Biochemist: The starting design is a nanobody against a bacterial cold-shock domain (CSD) protein.

Target: MQGKVKMFNQEKGYGFITLEDGRDVFFHYSQLMMEGFKTIDADAKVEFELVETERGLQAHNIVKL

Nanobody: DVQLVESGGGLVQPGGSLRLSCAASGRISSDDVMGWFRQAPGKEREFIGAINLKEGITYYALSEYGRFTISRDNSKNTLYLQMNSLRPEDTAVYYCAALDIALFWDLDGEAYWGQGTLVTVSS

Here is the predicted structure of the unmutated complex.
């Protein structure tokens, strides 16, 4: 699934991705698939796995495109 | 401490609408998430949706496509759940919750829960 990063709060380690249908999906920084310090800029295009958890939909295994 | 009081539950006919309120008092941080959960008889508690207080970004469970809307009145520290097109399977106790967004990711963090408000959807 693809989307665009809406925001990433580096201090707290969370962000949201906007899907093609306009919905926003939460992600934790640990799901950013990069080496070294995990961070990502707003408006970055990403591919990810949409996972349903006990606390709703989350984006997992996030790769910057 | 945070105290959460839900209201607005009741009996509604299928196809009807209902708006739930959650009044929050005490220490609410801009780093908190406020959200709605529900629990039907004999089922596990189910996430409905939430709003992060800092950015005002709402997000919902996959199953809640457009029938439910979360909004917030910052001036009154109140969270709302607007429920439309209600069905008998929406019958449940609806809970408001608040927690630090960093703890939202897993179950180890402290969450503050309201007492719940019952919604019954029946003819």
């Amino acid at each position: 699934m693809q989307g665009k990063v809406k925001m990433f709060n580096q201090e707290k380690g969370y962000g949201f991705i906007t899907l093609e249908d306009g919905r926003d999906v939460f992600f934790h920084y640990s799901q950013l698939m990069m080496e070294g310090f995990k961070t990502i800029d707003a408006d970055a295009k990403v591919e990810f796995e949409l996972v349903e958890t006990e606390r709703g939909l989350q984006a997992h295994n996030i790769v910057k495109l | 401490d945070v105290q959460l009081v839900e209201s607005g539950g009741g009996l509604v006919q299928p196809g009807g609408s209902l708006r739930l309120s959650c009044a929050a008092s005490g220490r609410i941080s801009s780093d908190d998430v406020m959200g709605w959960f529900r629990q039907a008889p004999g089922k596990e508690r189910e996430f409905i949706g939430a709003i992060n207080l800092k950015e005002g970004i709402t997000y919902y469970a996959l199953s809640e496509y457009g029938r439910f809307t979360i909004s917030r009145d910052n001036s009154k520290n109140t969270l709302y759940l607007q429920m439309n097109s209600l069905r008998p399977e929406d019958t449940a106790v609806y809970y408001c919750a608040a927690l630090d967004i960093a703890l939202f990711w897993d179950l180890d963090g402290e969450a503050y829960w309201g007492q719940g408000t019952l919604v019954t959807v029946s003819s």

How does it sit, with each chain numbered sequentially?

Structural biologist: The structures and binding outcomes here are all predicted, not measured. The nanobody's CDR2 covers target Phe16 with Asn52, Ile57 and Tyr59. Its CDR3 lays Ile101, Phe104 and Trp105 around target Phe26, while the loop's backbone hydrogen-bonds to target Arg55. Binder Asp31 and Asp100 form salt bridges with target Lys12.

Biochemist: How does L99R change binding?

Structural biologist: It leaves predicted binding as is. Leu99 in CDR3 only grazes target Arg55. Arginine puts a like charge nearby without evident cost, perhaps because it can turn toward solvent. The starting design remains the running best.

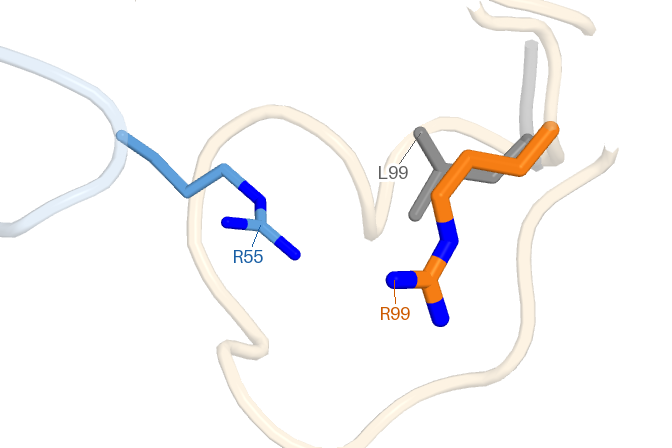
L99R beside target Arg55, with the old side chain gray, the new one orange and the target blue. Each close-up shows one of several predicted models, with close polar atoms joined by dashes; the text goes by what most predictions agree on, which may be fewer bonds.

Biochemist: Does the D31N variant gain or lose affinity?

Structural biologist: Neither; predicted affinity is conserved. In CDR1, asparagine still rests against target Lys12 but gives up the salt bridge, which suggests that charge pair is dispensable. Asp31 stays.

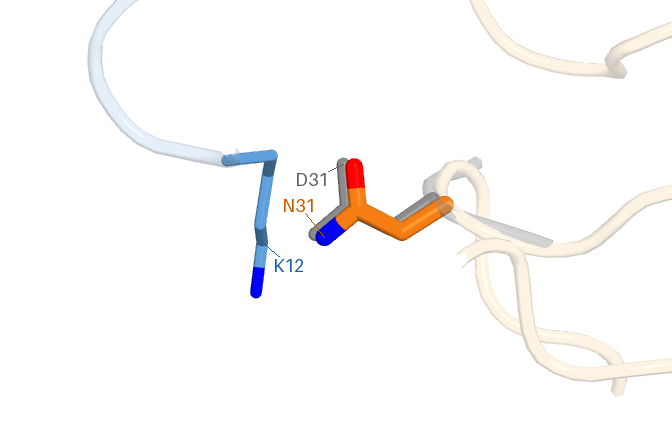
D31N beside target Lys12.

Biochemist: Is F104W a stronger or weaker binder than the running best?

Structural biologist: Stronger, by prediction. Binder Phe104 lies against target Phe26 and Arg55. Tryptophan keeps the Arg55 packing, loses Phe26 in this model, and hydrogen-bonds to the Arg55 backbone. Phenylalanine has no ring NH to donate, so that bond plausibly explains the gain. F104W is carried forward.

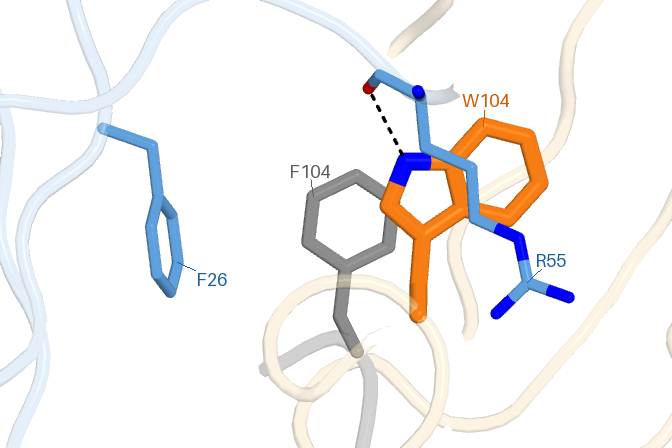
F104W with target Phe26 and Arg55.

Biochemist: What does A111G do to binding?

Structural biologist: It erodes predicted binding. Ala111 in CDR3 only brushes target Arg55, and glycine makes no lasting contact. Binder Trp105 also loses a backbone hydrogen bond to target Gln58. Glycine may loosen the loop, though the contacts don't establish that. Ala111 stays.

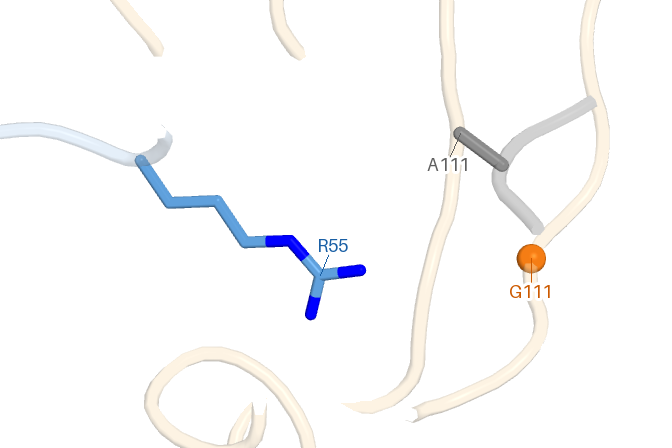
A111G near target Arg55.

Biochemist: Does D31W gain or lose affinity?

Structural biologist: It loses predicted affinity and is dropped. Aspartate's salt bridge to target Lys12 goes, although binder Asp32 forms one instead, and tryptophan finds no stable partner. Since asparagine is tolerated here, the bulky ring is a likelier cause than the missing charge.

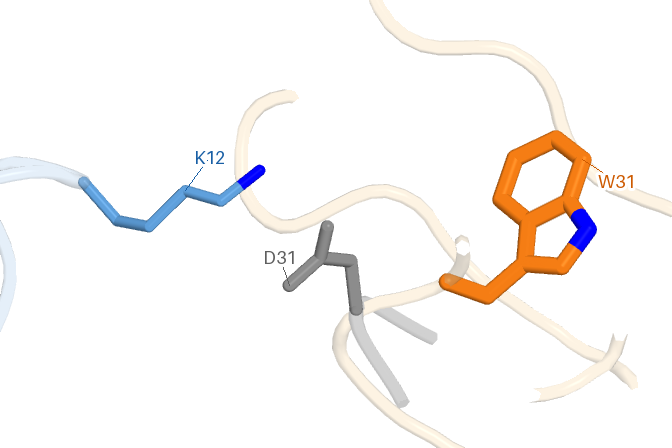
D31W near target Lys12.

Biochemist: Is Y59F stronger or weaker?

Structural biologist: Stronger in the prediction, and it becomes the running best. Either ring sits against target Phe16, but without the hydroxyl, binder Ile101 also reaches Phe16 and binder Asp100 pairs with target Lys12. Backbone hydrogen bonds to target Arg23 and Gln58 are lost. My inference is that a wholly nonpolar ring settles better into this aromatic patch.

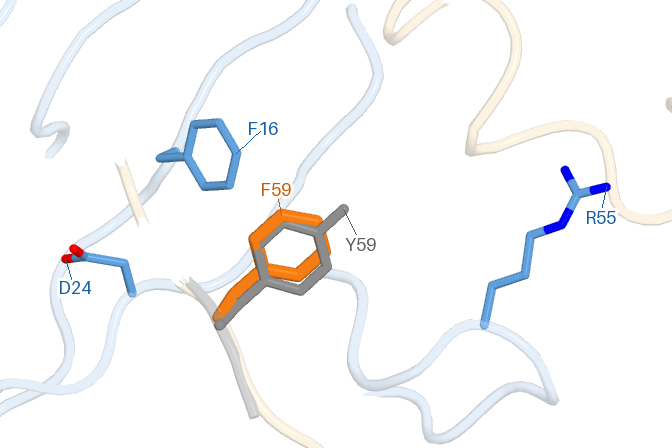
Y59F with target Phe16, Asp24 and Arg55.

Biochemist: How does I101M affect binding?

Structural biologist: Computed binding is unchanged. Methionine covers target Tyr14, Phe16 and Phe26 just as isoleucine does, so hydrophobic coverage seems to matter more than exact shape at this CDR3 position. Ile101 stays.

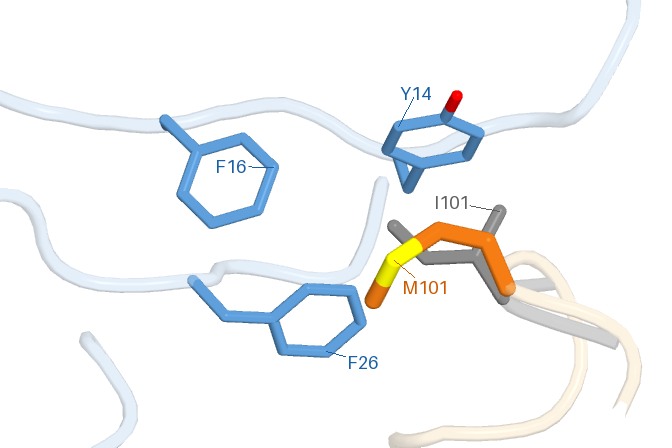
I101M with target Tyr14, Phe16 and Phe26.

Biochemist: Does W104F gain or lose affinity against the running best?

Structural biologist: It loses affinity in the model. Phenylalanine retains the packing against target Phe26 and Arg55 and the bond made by its own backbone, but the side-chain hydrogen bond to the Arg55 backbone disappears. That supports a role for the indole NH, and Trp104 is kept.

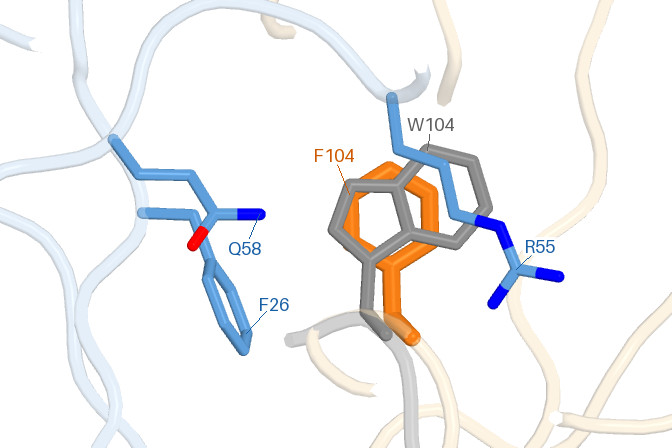
W104F with target Phe26, Arg55 and Gln58.

Biochemist: Is the N52A variant a stronger or weaker binder?

Structural biologist: It is predicted to be stronger. Alanine touches target Phe16 as asparagine does, and nearby binder Glu55 now leans against target Tyr14. A methyl group may fit more easily and avoid the cost of burying a polar amide beside an aromatic ring. N52A joins the running best.

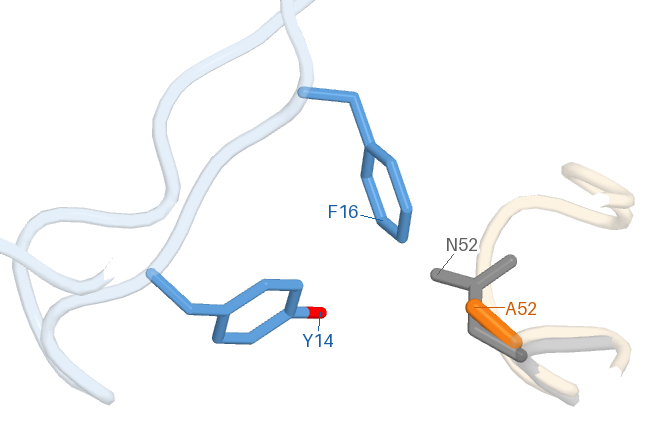
N52A with target Tyr14 and Phe16.

Biochemist: How does L107A change binding?

Structural biologist: It leaves modelled binding about the same. Leu107 in CDR3 lies along the target loop at Thr53, Glu54 and Arg55, whereas alanine only skims the latter two. That packing apparently contributes little. Leu107 stays.

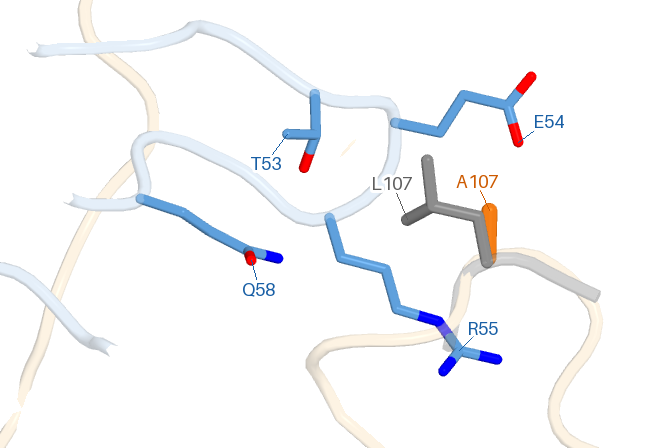
L107A with target Thr53, Glu54, Arg55 and Gln58.

Biochemist: Does T58K gain or lose affinity?

Structural biologist: Neither; expected affinity holds. Threonine and lysine alike scarcely reach target Asp24 from this CDR2 position, and the added charge forms no salt bridge. The mutation isn't kept.

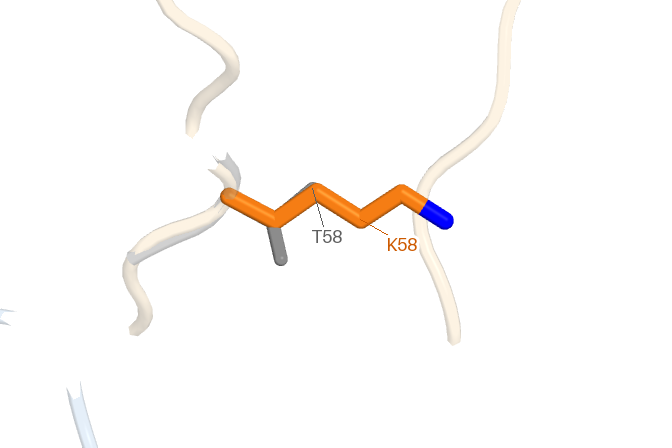
T58K, with no target residue close enough to be drawn.

Biochemist: Is A52M stronger or weaker than the running best?

Structural biologist: Far weaker, by prediction. Methionine reaches target Tyr14 as well as Phe16, but binder Ile101 comes off Phe16 and binder Trp104 comes off target Phe26. The longer side chain probably crowds CDR3 away from the aromatic patch. Together with the asparagine result, this suggests a space suited to something small. Ala52 stays.

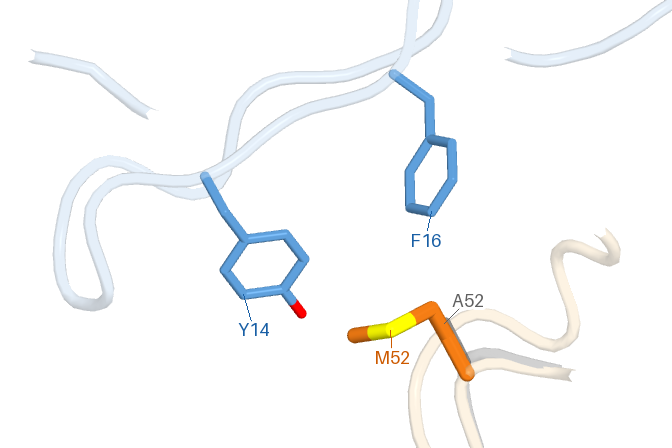
A52M with target Tyr14 and Phe16.

Biochemist: What does I57Q do to binding?

Structural biologist: It sharply erodes predicted binding. Ile57 in CDR2 nestles against target Lys6, Phe16 and Asp24. Glutamine keeps those contacts and adds hydrogen bonds to Lys6 and Asp24, so the contacts alone don't explain the drop. Possibly those bonds fail to repay stripping water from the amide and losing nonpolar cover over Phe16. Ile57 stays.

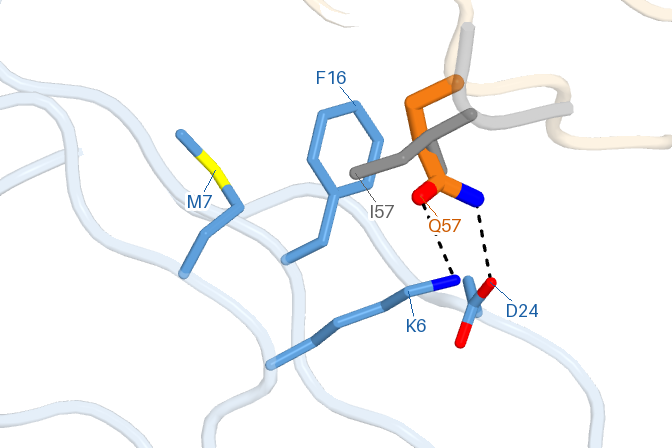
I57Q with target Lys6, Met7, Phe16 and Asp24.

Biochemist: Does F59Y gain or lose affinity?

Structural biologist: It loses a great deal of predicted affinity. The ring still meets target Phe16, but binder Ile101 no longer does, and binder Trp104 loses both its contact with target Phe26 and its hydrogen bond to the Arg55 backbone. The hydroxyl seems to disturb how CDR3 sits, consistent with the opposite mutation. Phe59 is kept.

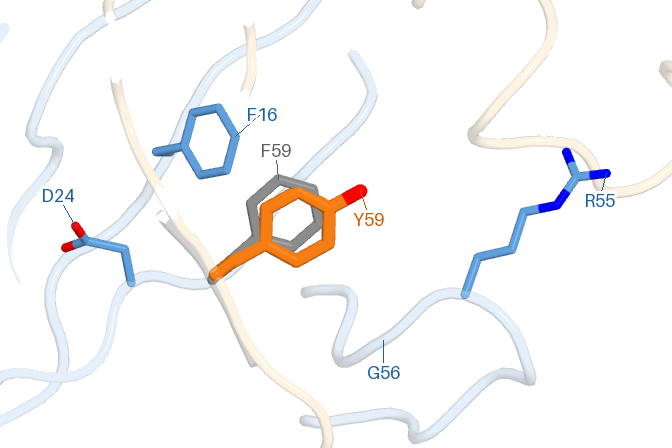
F59Y with target Phe16, Asp24, Arg55 and Gly56.

Biochemist: Is W105N a stronger or weaker binder?

Structural biologist: Weaker, as modelled. Trp105 in CDR3 both presses against target His28 and hydrogen-bonds to it. Asparagine keeps contact but loses the bond, perhaps because it is too short. The running best is unchanged.

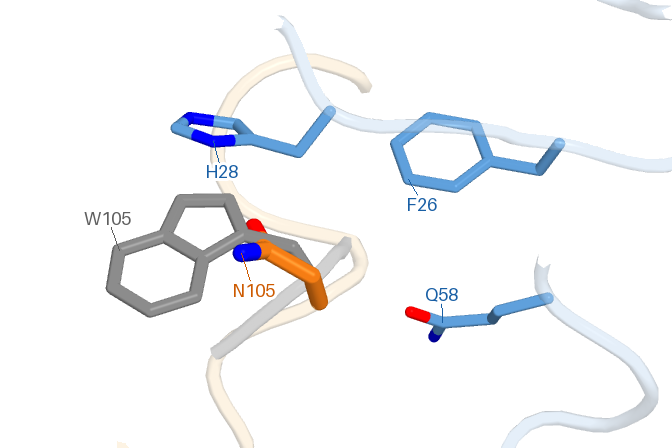
W105N with target Phe26, His28 and Gln58.

Biochemist: How does W105Q change binding?

Structural biologist: It also erodes predicted binding. Glutamine is longer than asparagine, yet it likewise touches target His28 without a hydrogen bond. Extra reach is apparently not enough, and tryptophan's broad, rigid ring may be what positions the donor. Trp105 stays.

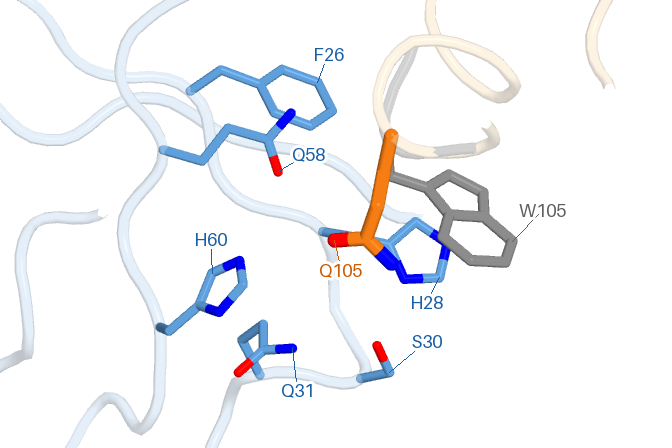
W105Q with target Phe26, His28, Ser30, Gln31, Gln58 and His60.

Biochemist: Which design is best overall?

Structural biologist: N52A+Y59F+F104W. It is predicted to bind far better than the starting design, and its interface is modelled with confidence.

Its sequence: DVQLVESGGGLVQPGGSLRLSCAASGRISSDDVMGWFRQAPGKEREFIGAIALKEGITFYALSEYGRFTISRDNSKNTLYLQMNSLRPEDTAVYYCAALDIALWWDLDGEAYWGQGTLVTVSS

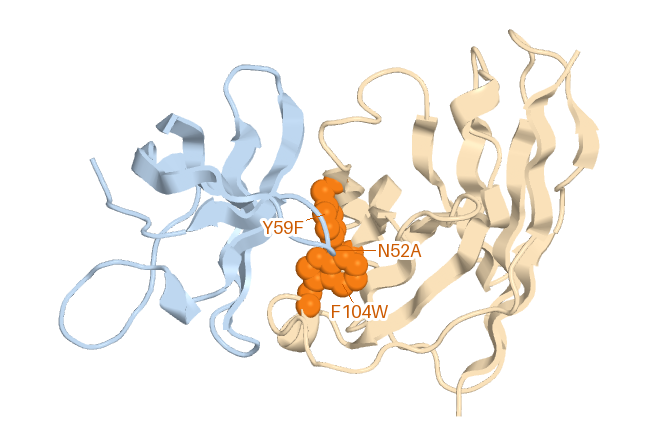
The whole complex, with the target pale blue, the binder pale orange and the side chains of N52A+Y59F+F104W as orange spheres.

Biochemist: So what does this target want from a binder?

Structural biologist: The predictions favor close nonpolar cover over the target's Tyr14, Phe16 and Phe26. On the binder, that means a small alanine at 52, a hydrophobic isoleucine at 57, a phenylalanine at 59, and isoleucine or methionine at 101. They also favor tryptophans at 104 and 105, which combine packing with hydrogen bonds to the target's Arg55 backbone and His28, while the CDR3 backbone holds Arg55.

Binder positions 58, 99 and 107 tolerate the mutations tried, as 31 does asparagine. The largest predicted penalties come from bulk at 52, a polar amide at 57 and a hydroxyl at 59, all beside target Phe16. Beyond those, the predictions argue against shrinking either of those tryptophans, placing a large ring at 31, or putting glycine at 111.